Designing a minibinder for the carboxysome protein CsoS4B

The target is the shell vertex protein CsoS4B from Prochlorococcus marinus subsp. pastoris: MVCTQRVAGLGHMNLRILENNKGKKVVAVDPVGAREGNWVFTASGSAARFACPNPEVQTDLTIGGIIDYWESN

The starting binder has 80 residues: SNSSYREAALRMVKEILERAKKALGEKGEIFQKLIDKIEKAIYAVPISKKEFDALVEEANKLLAENGIEMYNVDHLKVIQ

Modelled complex:
């Protein structure tokens, strides 16, 4: 009998689809729990994996936080 | 006026630097000064745009000197 199990402890690291201002869709790792309709800020490039709690996550785009309101200065 | 995008983004930048420091072992100590500087700035409310931009640029430079590319902090909309 073959039993497949997933390792617990990484279950809240989801993928989200984001849209930029040109309408292009990109995939980001979501360590913060964003939801559809949220505006988020991201880190991109080889630094993106360092924005994830699990350093073994291979990503070039990571959601760093959710923008609740916007102040222009 | 107490919650700002700049504080949240700097906490993300600090996390990136801390993890880069860990990944580089002994060489990673070069990040500690900037990590401390960013931590102080987070507690100095409010953070000006000029101070924020300078800290992000300093972080980008230091990371790039060590082969880690960090682009601009962008904002995007979650659609799924």
């Amino acid at each position: 009998m073959v039993c497949t199990q997933r390792v617990a402890g990484l279950g809240h690291m989801n993928l989200r689809i984001l849209e930029n201002n040109k309408g292009k869709k990109v995939v980001a790792v979501d360590p913060v729990g964003a939801r559809e309709g949220n505006w988020v800020f991201t880190a991109s490039g080889s630094a993106a994996r360092f924005a994830c709690p699990n350093p073994e996550v291979q990503t070039d785009l990571t959601i760093g936080g959710i923008i609740d309101y916007w102040e222009s200065n | 006026s107490n919650s700002s995008y700049r504080e949240a983004a700097l906490r993300m930048v600090k996390e990136i630097l801390e993890r880069a420091k860990k990944a580089l072992g002994e060489k990673g100590e070069i990040f500690q000064k900037l990590i401390d500087k960013i931590e102080k700035a987070i507690y100095a409310v409010p953070i000006s745009k000029k101070e924020f931009d300078a800290l992000v640029e300093e972080a980008n430079k230091l990371l790039a000197e060590n082969g880690i590319e960090m682009y601009n902090v962008d904002h995007l909309k979650v659609i799924q």

The target site includes strand segments at Arg16 to Asn20 and Gly37 to Ser44, a helix bearing Ser46, Ala47, Phe50 and Ala51, and loop residues such as Ile67 and Trp70. All structures and outcomes here are computed, not measured, and real binding may differ. Each mutant is built from the best binder so far, called the reference, and compared with it.

1. What happens with Tyr71→Val + Leu76→Ala, both in the binder's strand? The mutant outperforms the starting design in silico and becomes the reference. The start cannot be placed reliably on the target, so there are no old contacts to compare. Now Val71 grazes target Ser44 and Ala47, while Ala76 rests against target Leu18 and forms a backbone hydrogen bond with Val40. Smaller side chains may let the strand settle, but neither mutation is tested alone.

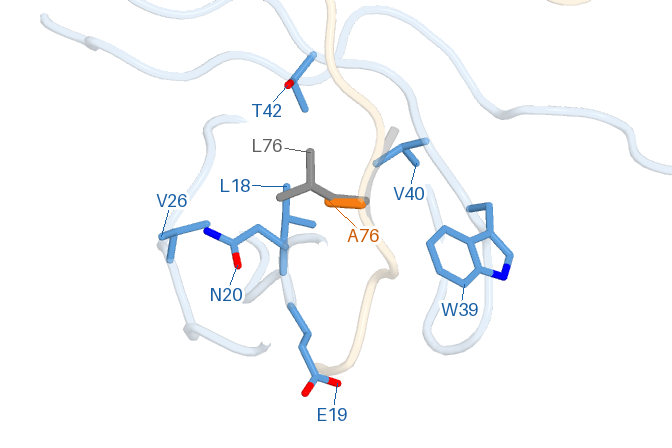
Leu76→Ala is shown with the old side chain in gray, the new one in orange, and target residues including Leu18 and Val40 in blue. In every panel, a dashed line is a polar contact in that particular model; a bond that most other predictions lack is treated as absent in the text.

2. How does Met70→Phe + Ala76→Tyr, in a loop and the strand, fare? This pair is predicted to be advantageous and is carried forward. Tyr76 keeps alanine's contacts and also reaches target Glu19, Asn20, Val26 and Thr42, a partly polar patch that plausibly suits a ring tipped with a hydroxyl. Phe70, like the methionine, only brushes the target. The contacts point toward Tyr76, though they cannot assign it the credit.

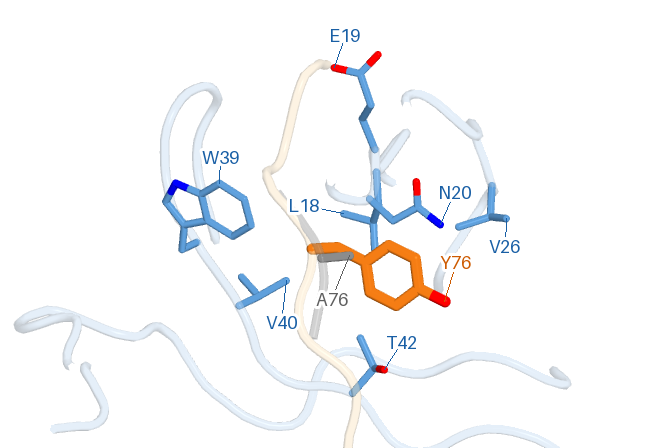
Ala76→Tyr is shown among target Leu18, Glu19, Asn20, Val26, Val40 and Thr42.

3. What about two more aromatic rings, Ile68→Trp + Asp74→Tyr? This mutant probably underperforms in silico, and the reference stands. In the loop, Trp68 still meets target Phe50 but trades Ala47 for Ser46. In the strand, Tyr74 loses the hydrogen bonds that Asp74 makes with target Thr42, and neighboring binder residues lose packing too. The added bulk may push the strand out of place.

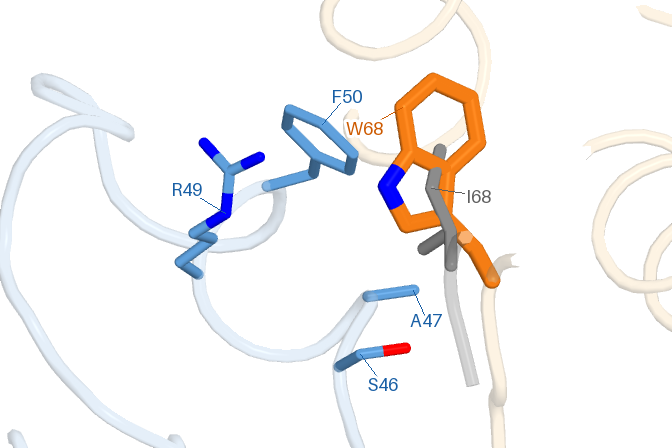
Ile68→Trp appears beside target Ser46, Ala47, Arg49 and Phe50.

4. Does Val71→Lys + Asn72→Gly, at the start of the strand, make a difference? It is expected to help, and both mutations are kept. Where Val71 leans on target Ala47, Lys71 lies against target Ser44 and bonds with it backbone to backbone. Gly72 gives up asparagine's hydrogen bond to that serine, while binder Phe70 settles onto target Ala43 and Ala47. Glycine's flexibility may allow a closer backbone fit.

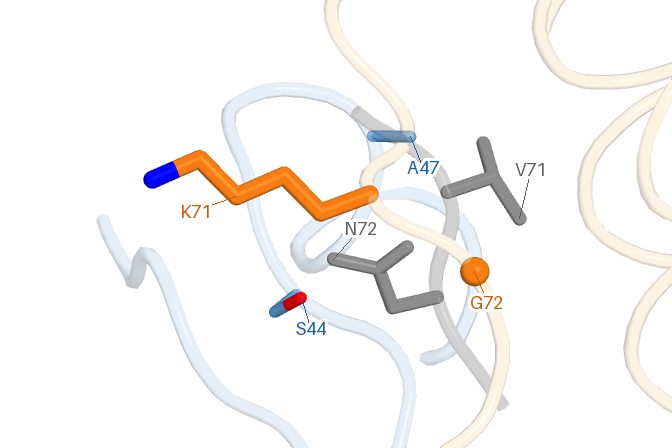
Val71→Lys + Asn72→Gly is drawn with target Ser44 and Ala47.

5. What follows from Ser4→Ile + Arg11→Phe in the first helix? The prediction is essentially unchanged, so the reference stays. Neither original residue has a stable contact with the target. Ile4 now reaches target Trp70, as does binder Asn2, while Phe11 finds no lasting partner. Extra contacts at the rim evidently need not improve a design.

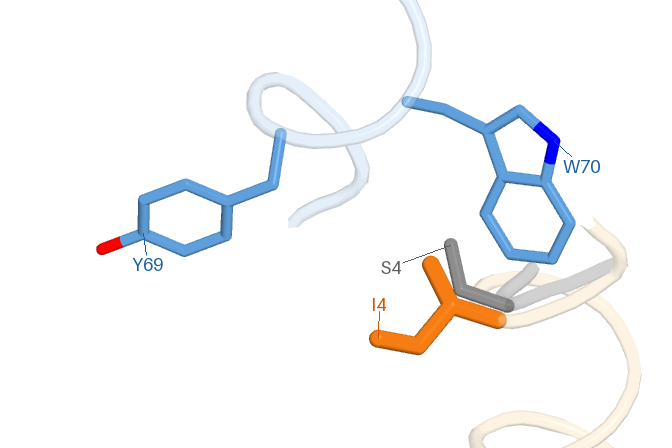
Ser4→Ile is shown near target Tyr69 and Trp70.

6. Where does swapping amide side chains, Asn66→Gln + Gln80→Asn, lead? The mutant outperforms the reference in silico and replaces it. Position 66, in the third helix, has no steady hold on the target in either form, and terminal Asn80 keeps glutamine's packing and backbone bond with target Ile17. Binder His75 and Lys77 gain contacts with target Trp39 and Gly37, respectively, but the mutated residues' own contacts do not explain the result.

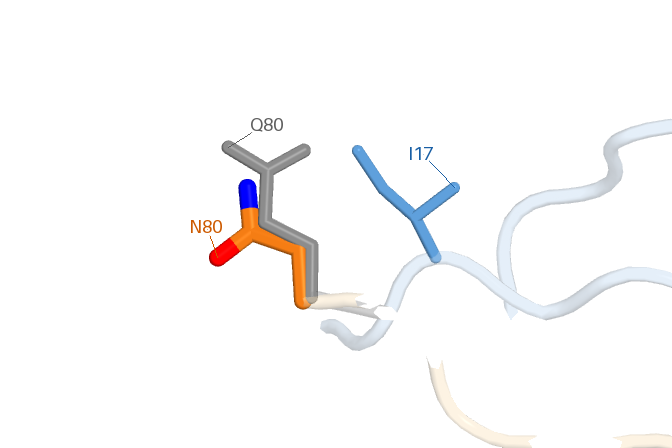
Gln80→Asn is shown next to target Ile17.

7. How does the strand take Lys71→Ile? The mutation is predicted to be tolerated, with no clear gain, and is not adopted. Isoleucine preserves the packing and backbone bond with target Ser44 and adds contact with Gly45, while other bonds come and go elsewhere. This suggests that the backbone matters more here than lysine's charge.

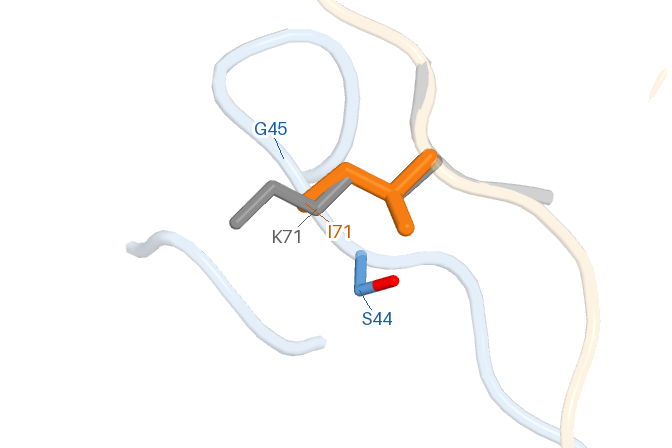
Lys71→Ile appears with target Ser44 and Gly45.

8. What does Ala20→Leu do in the first helix? It comes out about even in silico, and alanine stays. Both side chains touch target Phe50, but with leucine present, binder Arg19, Ala23 and Ile68 lose their packing against that ring. The larger residue seems to displace its neighbors' contacts.

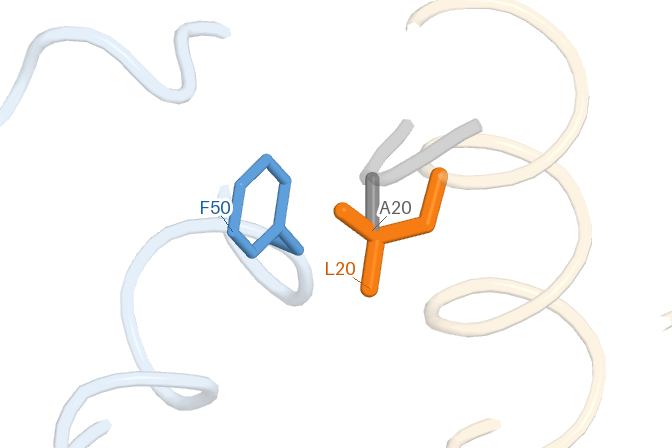
Ala20→Leu is drawn beside target Phe50.

9. How does Met12→Glu + Ile68→Met, in the first helix and the loop, turn out? It is predicted to be severely damaging and is discarded. In the reference, Met12 nestles among target Phe41, Thr42, Ala43 and Gly64, and Ile68 covers target Ala47 and Phe50. The mutant has no dependable placement at all. Burying a charged glutamate in a largely nonpolar patch is a likely cause, since it must shed water, although the loop mutation may contribute.

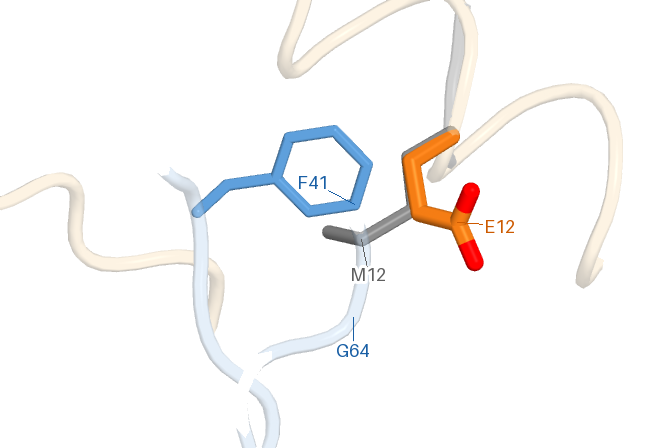
Met12→Glu is shown near target Phe41 and Gly64, with the old binder laid onto the new pose.

10. What if the first helix carries Arg19→Asn? The expected effect is neutral, and the reference is retained. Arginine lies against target Phe50 and hydrogen bonds to the backbones of Phe50 and Cys52. Asparagine keeps both interactions with Phe50, loses the Cys52 bond and touches target Pro55. A shorter polar group can apparently do much the same job.

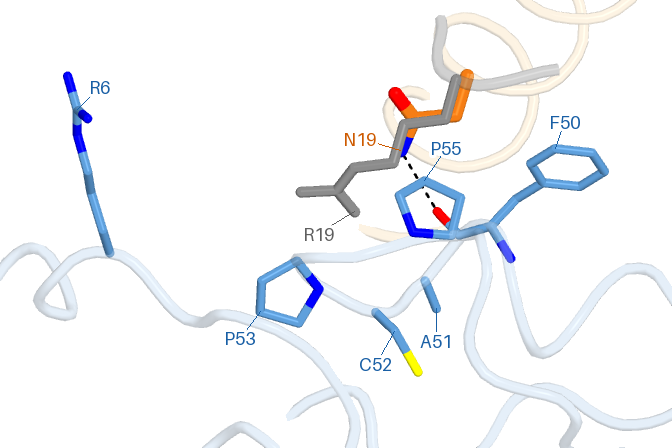
Arg19→Asn is shown with target residues including Phe50, Cys52 and Pro55.

11. What comes of Tyr5→Ser + Glu69→Pro, in the first helix and the loop? The pair is expected to hurt slightly and is dropped. Ser5 keeps tyrosine's contact with target Ile67 but not with Phe41. Pro69 retains backbone pairing with target Ser46 and Ala47 but loses a further hydrogen bond to Ser46. Either loss could matter, as could reduced packing by binder Val73 and His75.

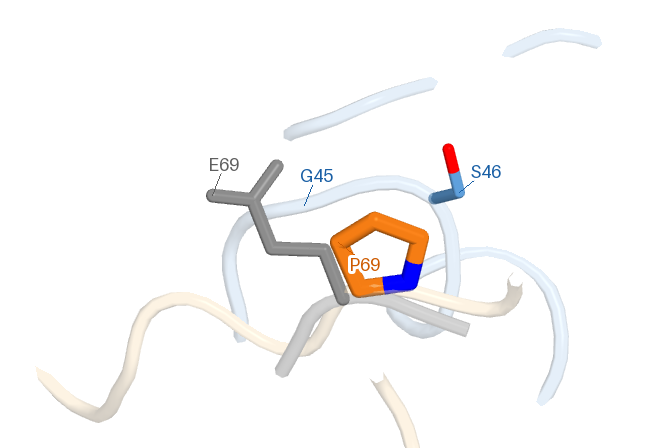
Glu69→Pro appears beside target Gly45 and Ser46.

12. And how does Tyr5→Ser + Asn80→Gln compare? It is predicted to be tolerated, about level with the reference, which remains in place. Ser5 again loses target Phe41, though binder His75 now reaches that ring, perhaps compensating. Gln80 holds target Ile17 as asparagine does. Neither Tyr5 nor the shorter terminal amide appears essential.

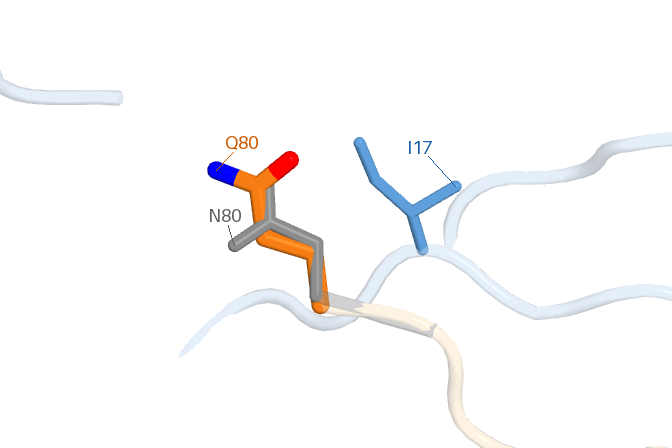
Asn80→Gln is drawn with target Ile17.

13. What is the effect of Tyr5→Ser + Asp74→Asn? This mutant slightly underperforms in silico and is set aside. Ser5 only skims target Phe41 and Ile67, where tyrosine sits snugly. Asn74 preserves aspartate's bonds with target Thr42, yet binder Lys71, His75 and Lys77 each lose some packing. The strand may sit a little less well, with either mutation responsible.

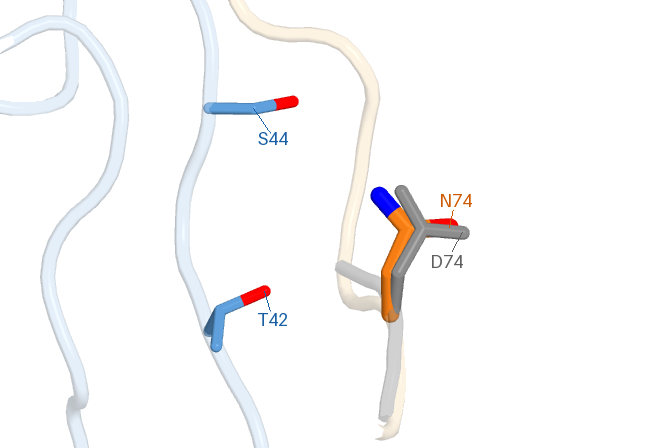
Asp74→Asn is shown by target Thr42 and Ser44.

14. Does Asn60→Lys in the third helix change anything? It is expected to help slightly and becomes the reference. Neither side chain engages the target consistently, so contacts do not explain the gain. Lysine generally suits helices better than asparagine and may steady the binder's fold.

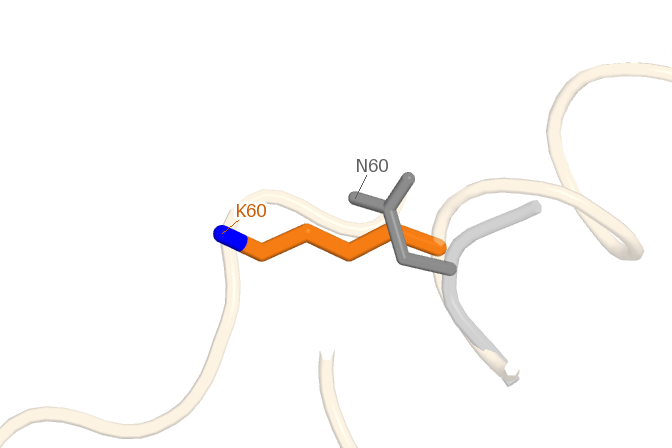
Asn60→Lys is shown with no target residue close enough to draw.

The best design overall is mutant 14, which far outperforms the start in silico and has a confidently predicted interface. It carries Asn60→Lys + Asn66→Gln + Met70→Phe + Tyr71→Lys + Asn72→Gly + Leu76→Tyr + Gln80→Asn.

Its sequence is: SNSSYREAALRMVKEILERAKKALGEKGEIFQKLIDKIEKAIYAVPISKKEFDALVEEAKKLLAEQGIEFKGVDHYKVIN

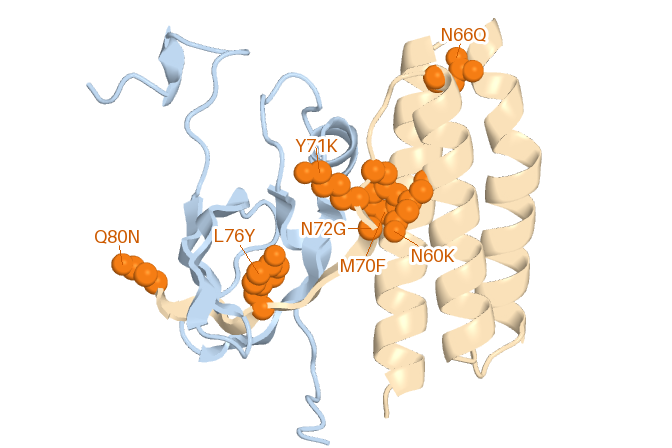
The whole final complex shows the target in pale blue and the binder in pale orange, with side chains that differ from the start as orange spheres.

The predictions favor a binder whose residues 69 to 80 run along the target, bonding backbone to backbone from target Ser46 and Ala47, past Ser44, Thr42 and Val40, to Glu19 and Ile17. Within this binder segment, they favor lysine or isoleucine at 71 beside Gly72, Asp74, a tyrosine at 76 spanning the patch around target Leu18, and nonpolar Val78 and Ile79.

They also favor a nonpolar face, with binder Met12 beside target Phe41 and Ala43, and binder Ile16, Ala20, Ile68 and Phe70 around the target's helix. Binder position 19 accepts either arginine or asparagine as a hydrogen bond donor. The combinations to avoid are those that put a charge at 12 while altering 68 and, probably, bulky rings at 68 and 74. Extra hydrophobic bulk at 4, 11 or 20 brings no predicted benefit.